# Changing an antibody Fv against a DUF4174 protein

The target is a DUF4174 domain-containing protein from Flammeovirgaceae: MEKLNSSFFILLFFLMTQNAQAQDLKKNQWENRLLLLISNNSQNENFRKQISELKANQEGLKERKLVVYQIFPKEYKMALNTQNELISSKLYSYHNPENSPFKVILIGLDGGVKLERPNFLSCKTLFGTIDSMPMRQNELRRKVH

The starting Fv, with VH and VL each numbered sequentially: VH: DVQLQESGPSLVKPSQTLSLTCSVTGDSATIGELSWIRKFPGNRLEYMGFVGFLGIIHYNPSLKSRISITRDTSKNQYYLDLNSVTTEDTATYYCANWRGNYWGQGTLVTVSA VL: DIVLTQSPATLSVTPGNSVSLSCRASQSVGQTLHWYQQKSHESPRLLIKYTDDRLSGIPSRFSGSGSGTDFTLSINSVETEDFGMYFCQQSLNSPYTFGGGTKLEIK

Folding the sequences together gives this model.
């Protein structure tokens, strides 16, 4: 009896967190740009280099409303920290069908993929791409005024 | 391998709704994104919209009031509905993985009274 | 809307020669520009994504270059199977748009 109640509670909690996180990711459309870091594991050389590059440029990420997702084969994490690292998902298989060991994807405000590459993406290139977008240029004009 | 195929009516009357299905067969786990693209007579291509990451849906703004794109992952099917069609909607309709790896064969839809 | 102007509209070439196809955008699209081929009675085929990233299975004689507003698809030593329509497409800014196409035909 207690095992069944505990298992039901664990399953219900898991379902609620999956649904809430899916809705959170979807609501980024028109609010935030997304950077998806898809990696087969946290020790991948490109992944480690990419995390270090992003950590060194956090102000630039925030200024451009860039939200980072770390996506592994069976789970994902938000931001650059390790919170929610045990969230089960199919994001990896759905969005990495060729099973690349590492992939960086930039999603614009409209939800469209703006860059995709299987290797390291410097913040210089990342920010240059974002800064060429009309929606980003409108953001910059509003800041000046 | 993955295969995509469009299906639906080849003739639709003006003011009706054009409804198409894209069926995905083979290794369906490899399809994460699906786009609808149409080619008008005279070789003009139009990007209609897509289902993308996290099920995010994007429509061409020119079609936004008339278009609906949905999916049923249990059937490996994607749907396109285009309302209030006119003869100017006559085109060959394609579903594709938007990165271009997989395309359906295309289906010609004629809008005529 | 970003207008993509492809030139020339028709390009006649003898097999074995090399060609360059131009795509000019009315405003910058960064590097988010793609190239498609469509032969008669076939579906479009993506050749190059994001300016210069050639897809697997596409012959190495196809290459892309450019940035911003000016993009080029190069075909070195054109083969008979290369004849058909070529389209550029941008997906940086909605609505996503295609160029009017370049017809590559035998001279």
């Amino acid at each position: 009896m207690e095992k069944l109640n505990s298992s039901f509670f664990i399953l219900l909690f898991f379902l609620m967190t999956q649904n809430a996180q899916a809705q959170d990711l979807k609501k980024n459309q028109w609010e935030n740009r997304l950077l998806l870091l898809i990696s087969n594991n946290s020790q991948n050389e490109n992944f480690r280099k990419q995390i270090s590059e992003l950590k060194a440029n956090q102000e630039g990420l925030k200024e451009r409303k860039l939200v980072v997702y770390q996506i592994f084969p069976k789970e994902y994490k938000m931001a650059l920290n390790t919170q929610n690292e045990l969230i089960s998902s199919k994001l990896y298989s759905y969005h990495n069908p060729e099973n690349s060991p590492f992939k960086v994807i930039l999603i614009g405000l409209d939800g469209g993929v703006k860059l995709e590459r299987p290797n390291f993406l410097s913040c210089k290139t990342l920010f240059g791409t974002i800064d060429s977008m009309p929606m980003r240029q409108n953001e910059l004009r509003r800041k000046v005024h | 391998d993955v295969q995509l195929q469009e299906s639906g009516p080849s003739l639709v009357k003006p003011s009706q709704t054009l409804s198409l299905t894209c069926s995905v067969t083979g290794d369906s786990a490899t399809i994460g994104e699906l786009s609808w693209i149409r080619k008008f007579p005279g070789n003009r291509l139009e990007y209609m919209g897509f289902v993308g990451f996290l099920g995010i849906i994007h429509y061409n703004p020119s079609l936004k009031s008339r278009i609906s794109i949905t999916r049923d992952t249990s059937k490996n099917q994607y749907y396109l509905d285009l309302n209030s069609v006119t003869t100017e909607d006559t085109a060959t309709y394609y579903c594709a993985n938007w990165r271009g790896n997989y395309w359906g064969q295309g289906t010609l839809v004629t809008v005529s009274a | 809307d970003i207008v993509l102007t492809q030139s020339p509209a028709t390009l006649s070439v003898t097999p074995g020669n090399s060609v360059s196809l131009s795509c000019r955008a009315s405003q910058s699209v960064g590097q988010t520009l793609h190239w498609y081929q469509q032969k008669s009675h076939e579906s479009p085929r993506l050749l190059i994504k994001y300016t210069d990233d050639r897809l697997s299975g596409i012959p190495s004689r196809f290459s892309g270059s450019g940035s911003g507003t000016d993009f080029t698809l190069s075909i070195n030593s054109v083969e008979t199977e290369d004849f058909g329509m070529y389209f550029c497409q941008q997906s940086l800014n909605s609505p996503y748009t295609f160029g009017g196409g370049t017809k590559l035909e035998i001279k």

All structures and binding outcomes here are computed predictions, not experimental measurements.

## Trial 1: VH L54->Y

What does VH L54->Y do in CDR-H2?

The variant is expected to be a stronger binder and becomes the running best. Leucine lies against target L25 and L91, while tyrosine meets target A22 and L25. The ring may fit this helical surface better, although contacts also shift elsewhere: VH I56 gains target K26, and VL Y50 loses a hydrogen bond to target V113.

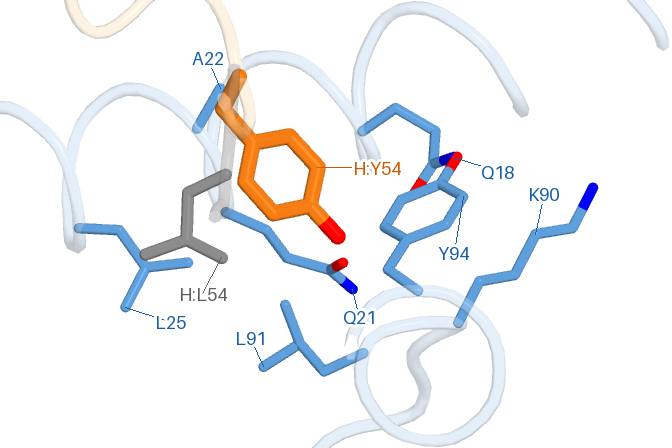
VH L54->Y, with the old side chain gray, the new one orange, and target residues including A22, L25 and L91 blue. Throughout, dashed lines are the polar contacts of just the one model drawn; a bond that most other predictions lack is treated as absent in the text.

## Trial 2: VL Y50->L and VL Y96->L

What follows from VL Y50->L in CDR-L2 with VL Y96->L in CDR-L3?

A much weaker binder is expected, so neither is kept. VL Y50 rests on target K114, L115 and E116, and VL Y96 hydrogen-bonds to target D110 and K114. Leucine lacks both ring and hydroxyl, a plausible cost, but the variant cannot be placed reliably enough to read its contacts.

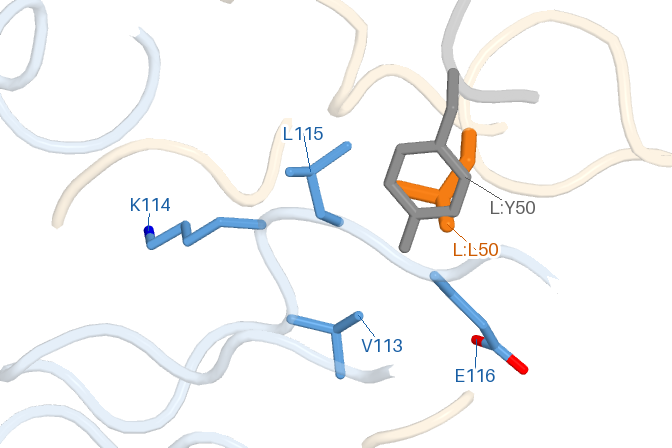
VL Y50->L beside target V113, K114, L115 and E116.

## Trial 3: VL L92->I

How does VL L92->I in CDR-L3 fare?

Predicted binding is about the same, and leucine stays. Isoleucine loses target S132 but keeps target M133 and the hydrogen bond to target K114, which comes from the binder's backbone and probably depends little on side-chain branching.

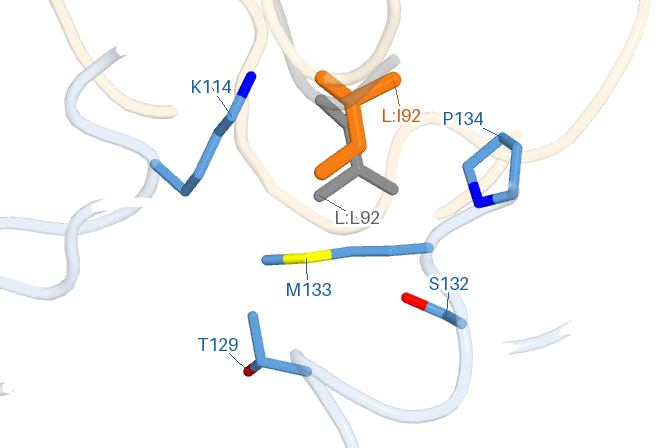
VL L92->I near target K114, S132 and M133.

## Trial 4: VL G30->A

What happens when VL G30->A adds a methyl group to CDR-L1?

This design is expected to be a stronger binder, and the change is carried forward. Glycine only grazes target S132, whereas alanine sits against target T129. The methyl probably fills a little space beside that helix, and the gain comes despite a lost salt bridge between VL K49 and target E116.

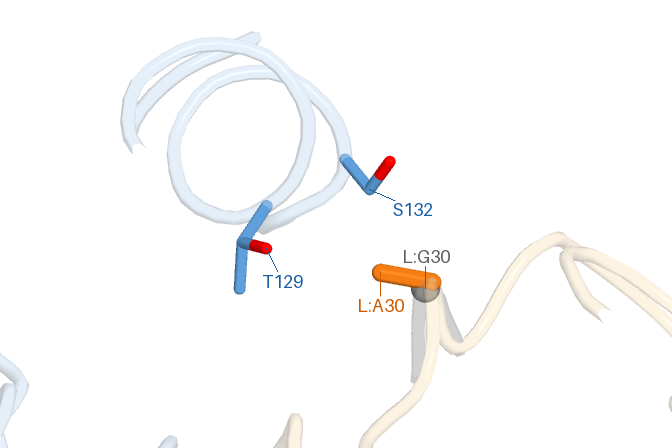
VL G30->A beside target T129 and S132.

## Trial 5: VH F53->Y

What does the hydroxyl of VH F53->Y do in CDR-H2?

Expected binding is essentially unchanged, so phenylalanine remains. Either ring leans on target Y94. A hydrogen bond to that residue appears, but it uses the binder's backbone, and the hydroxyl has no evident partner.

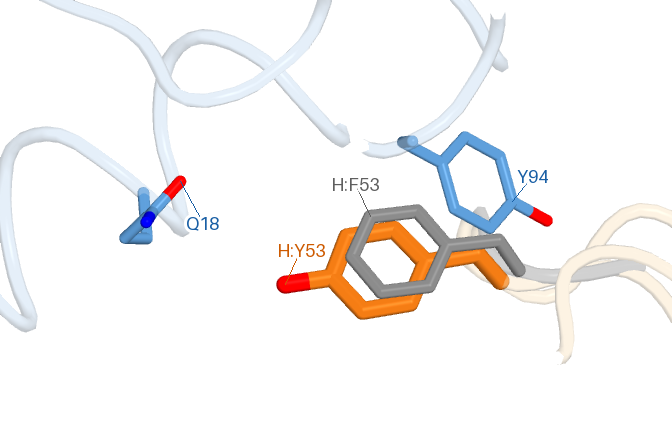
VH F53->Y with target Q18 and Y94.

## Trial 6: VL L92->I

With VL A30 now in place, what does VL L92->I do?

Again a comparable binder is expected, and the change is dropped. Target S132 is lost as before, while the contact with target M133 and the backbone bond to target K114 persist.

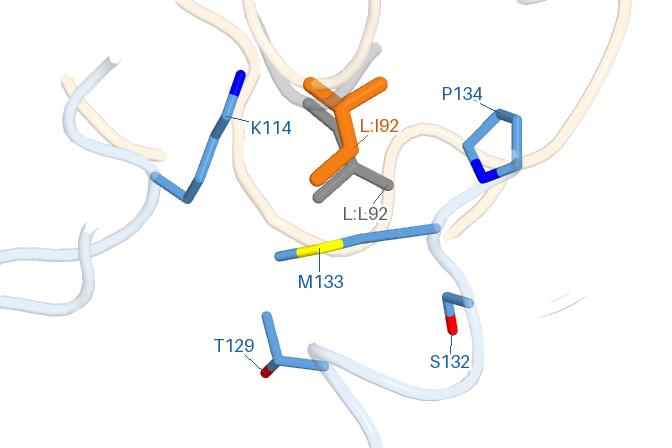
VL L92->I among target K114, T129, S132 and M133.

## Trial 7: VH R99->F

How does trading charge for a ring, through VH R99->F in CDR-H3, turn out?

The variant is expected to bind about equally well, and arginine is retained. Its salt bridge to target E116 gives way to phenylalanine contacts with target V113 and E116. Framework residue VL K49 now pairs with target E116, which may compensate.

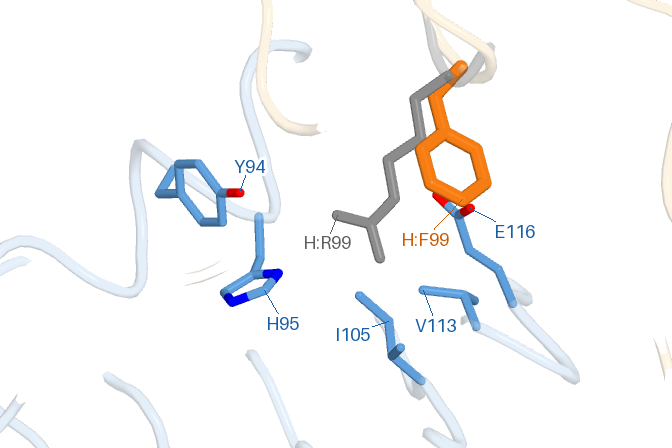
VH R99->F near target I105, V113 and E116.

## Trial 8: VH R99->L and VL Y96->L

What if VH R99->L and VL Y96->L put leucine in both CDR3 loops?

The result is expected to be a weaker binder and is set aside. Neither leucine holds a lasting contact, so the salt bridge to target E116 and the tyrosine's bonds to target D110 and K114 vanish. VH F50, VH I57 and VL S91 lose contacts too. The cost cannot be assigned to either change alone.

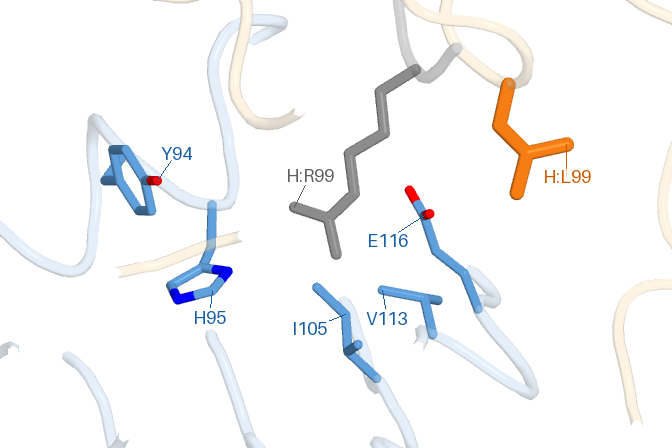
VH R99->L near target V113 and E116.

## Trial 9: VH G55->D

What comes of adding a negative charge to CDR-H2 with VH G55->D?

Predicted binding hardly moves, and glycine stays. Aspartate could in principle pair with target K26, but like glycine it only brushes that residue.

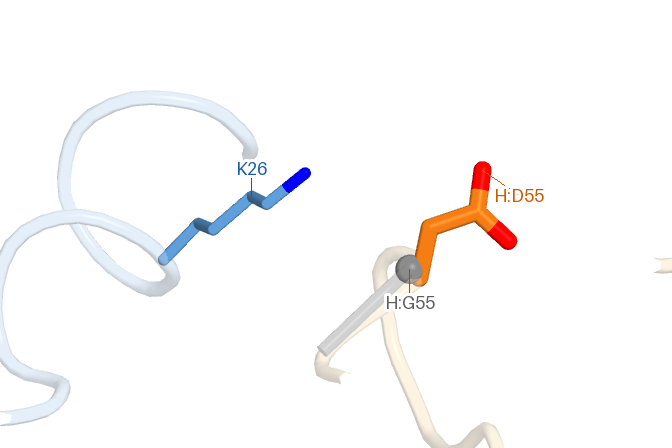
VH G55->D beside target K26.

## Trial 10: VH F53->Y and VH I56->K

How does CDR-H2 respond to VH F53->Y together with VH I56->K?

A weaker binder is expected, leaving the running best in place. VH position 56 moves from target K26 and Q29 to Q29 and W30, while the new tyrosine reaches beyond target Y94 to L25, H95, I107 and G111. Meanwhile VH F50 leaves target G112, and VH I57 loses its backbone bond to target Q29. Since the tyrosine alone is neutral, lysine or the combination probably drives this rearrangement.

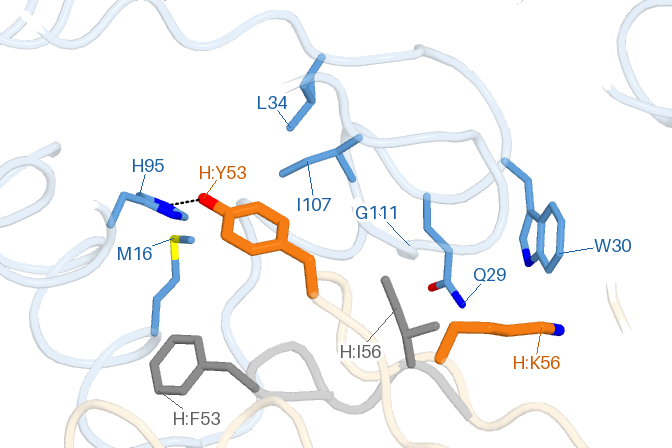
VH F53->Y and VH I56->K, with the old binder laid onto the new pose, near target Q29, W30, H95 and G111.

## Trial 11: VH H58->V

What is the effect of VH H58->V in CDR-H2?

This Fv is expected to be a weaker binder, so histidine is kept. Its ring lies against target D110, whereas valine only skims target Q29 and D110. A short, nonpolar side chain seems poorly suited to reaching this acidic loop residue.

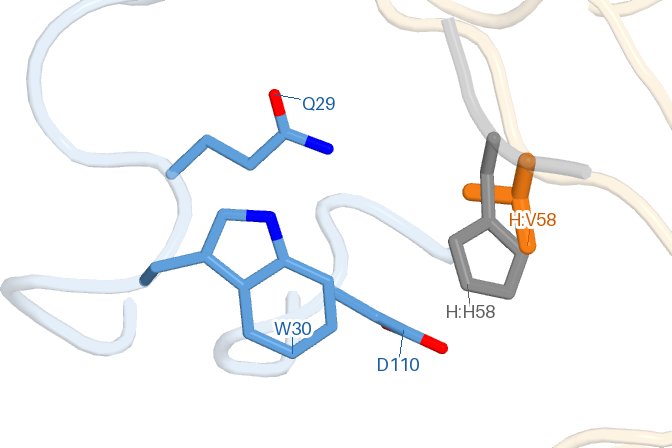
VH H58->V with target Q29, W30 and D110.

## Trial 12: VL Y50->I

Where does VL Y50->I in CDR-L2 leave the design?

It is expected to be a similar binder, and tyrosine remains. Isoleucine gives up target K114 but still covers L115 and E116 on that strand. The ring thus appears dispensable, hinting that VL Y96->L contributes to the loss in trial 2.

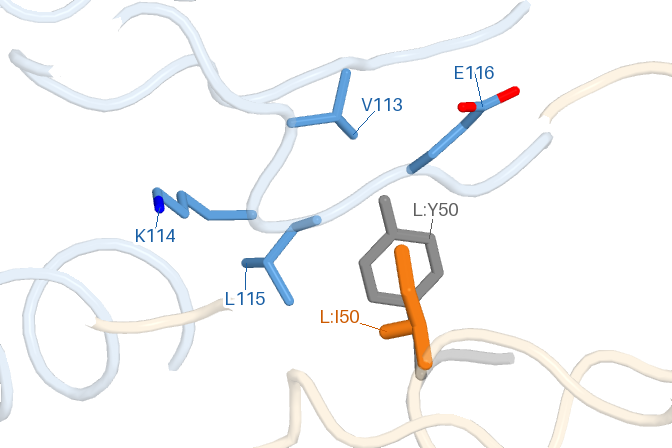
VL Y50->I along target K114, L115 and E116.

## Trial 13: VL D53->A

What does removing a CDR-L2 charge with VL D53->A do?

No appreciable difference in binding is predicted, and the change is not adopted. Aspartate scarcely reaches target E116 and alanine has no stable partner, so there is apparently little repulsion to relieve.

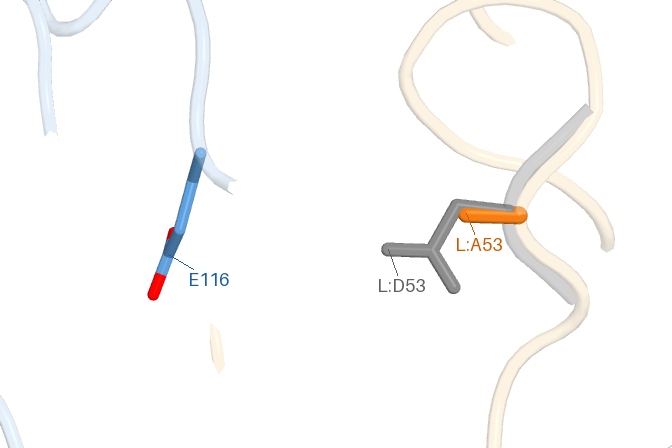
VL D53->A near target E116.

## Trial 14: VL D53->L and VL N93->S

How do VL D53->L in CDR-L2 and VL N93->S in CDR-L3 fare together?

The pair is expected to make a stronger binder, and both join the running best. Leucine reaches target P118, while serine keeps asparagine's contact with target P134. VH F53 gains target L91, and VL K49 and Y50 regain their bonds to target E116 and V113. Leucine's nonpolar fit against proline, which alanine lacks, is a plausible cause, but neither change is tested alone.

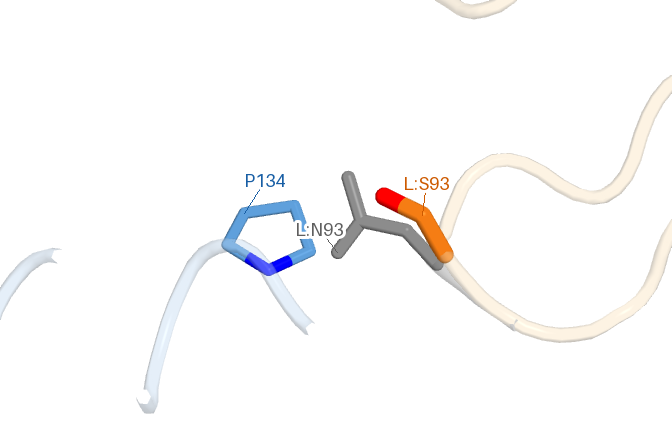
VL N93->S beside target P134.

## Trial 15: VH I31->R and VH G32->H

What do the larger polar residues of VH I31->R and VH G32->H do in CDR-H1?

Predicted binding stays level, and neither is carried forward. Arginine, like isoleucine, finds no consistent partner, and histidine loses glycine's faint touch on target Y94. These positions seem peripheral.

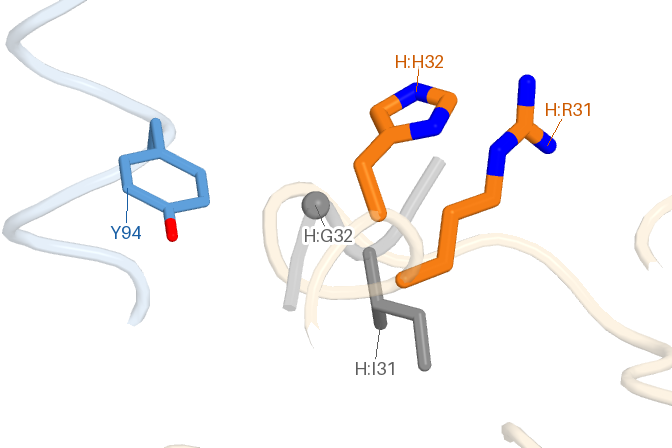
VH I31->R and VH G32->H near target Y94.

## Trial 16: VH Y54->D and VL S91->Q

What results from VH Y54->D in CDR-H2 with VL S91->Q in CDR-L3?

A binder of similar strength is expected, so the running best stands. Tyrosine by now hydrogen-bonds to target Q18 and lies along Q18, Q21 and A22, whereas aspartate merely grazes that region. Glutamine preserves serine's backbone bond to target K114. The contacts do not explain why losing the ring is tolerated, and the changes may offset each other.

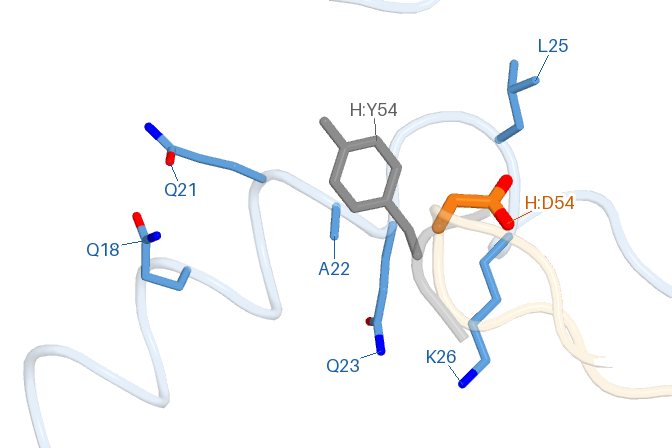
VH Y54->D beside target Q18, Q21, A22 and K26.

## Trial 17: VL Y96->W

What happens when VL Y96->W enlarges this CDR-L3 ring?

The variant is expected to be a weaker binder, and tyrosine stays. Tryptophan still hydrogen-bonds to target D110 and presses on D110 and G112, but the bond to target K114 is gone. VH F50 also loses target G112, and VL L53 loses target P118. Tyrosine's hydroxyl can both donate and accept hydrogen bonds, while tryptophan's NH only donates, which together with its bulk may explain the loss.

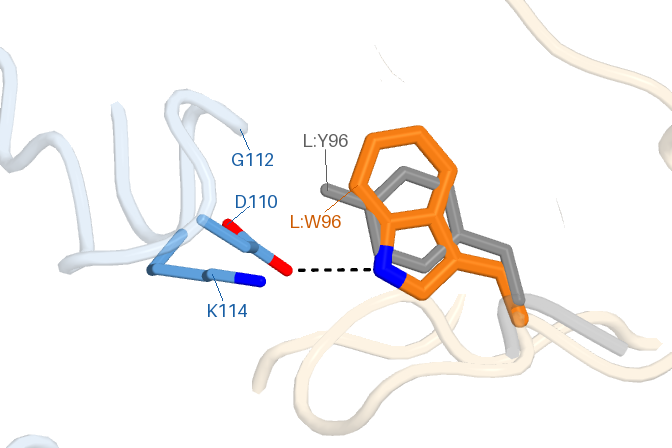
VL Y96->W with target D110, G112 and K114.

## What this target wants from a binder

The overall best comes from trial 14 and carries VH L54->Y, VL G30->A, VL D53->L and VL N93->S. It is expected to be a much stronger binder than the starting Fv.

Its sequence is: VH: DVQLQESGPSLVKPSQTLSLTCSVTGDSATIGELSWIRKFPGNRLEYMGFVGFYGIIHYNPSLKSRISITRDTSKNQYYLDLNSVTTEDTATYYCANWRGNYWGQGTLVTVSA VL: DIVLTQSPATLSVTPGNSVSLSCRASQSVAQTLHWYQQKSHESPRLLIKYTDLRLSGIPSRFSGSGSGTDFTLSINSVETEDFGMYFCQQSLSSPYTFGGGTKLEIK

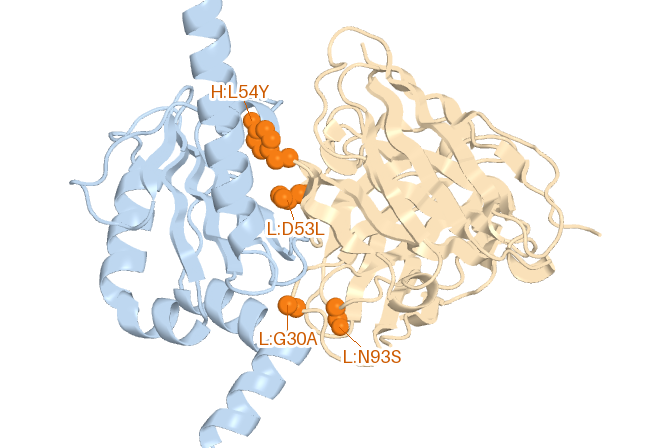
The final complex, with the target pale blue, the binder pale orange and the side chains that differ from the start as orange spheres.

The predictions favor keeping the network around target D110 through K114: tyrosine at VL 96 to bridge the opposite charges, histidine at VH 58 against target D110, and backbone bonds from VL 91 and 92 to target K114. VH F50 is never changed, but its contact with target G112 disappears in several designs predicted to be weaker.

Around that center, they favor a small nonpolar residue at VL 30 against target T129, and leucine at VL 53 against target P118, together with serine at VL 93. Tyrosine is preferred to leucine at VH 54, although aspartate does about as well when paired with VL Q91. There is latitude for isoleucine at VL 50 or 92, tyrosine at VH 53 and phenylalanine at VH 99.

The predictions argue against tryptophan at VL 96, the pairs containing leucine there, valine at VH 58, and lysine at VH 56 alongside VH Y53. Added charges that find no partner, as at VH 31 and 55, bring no expected gain.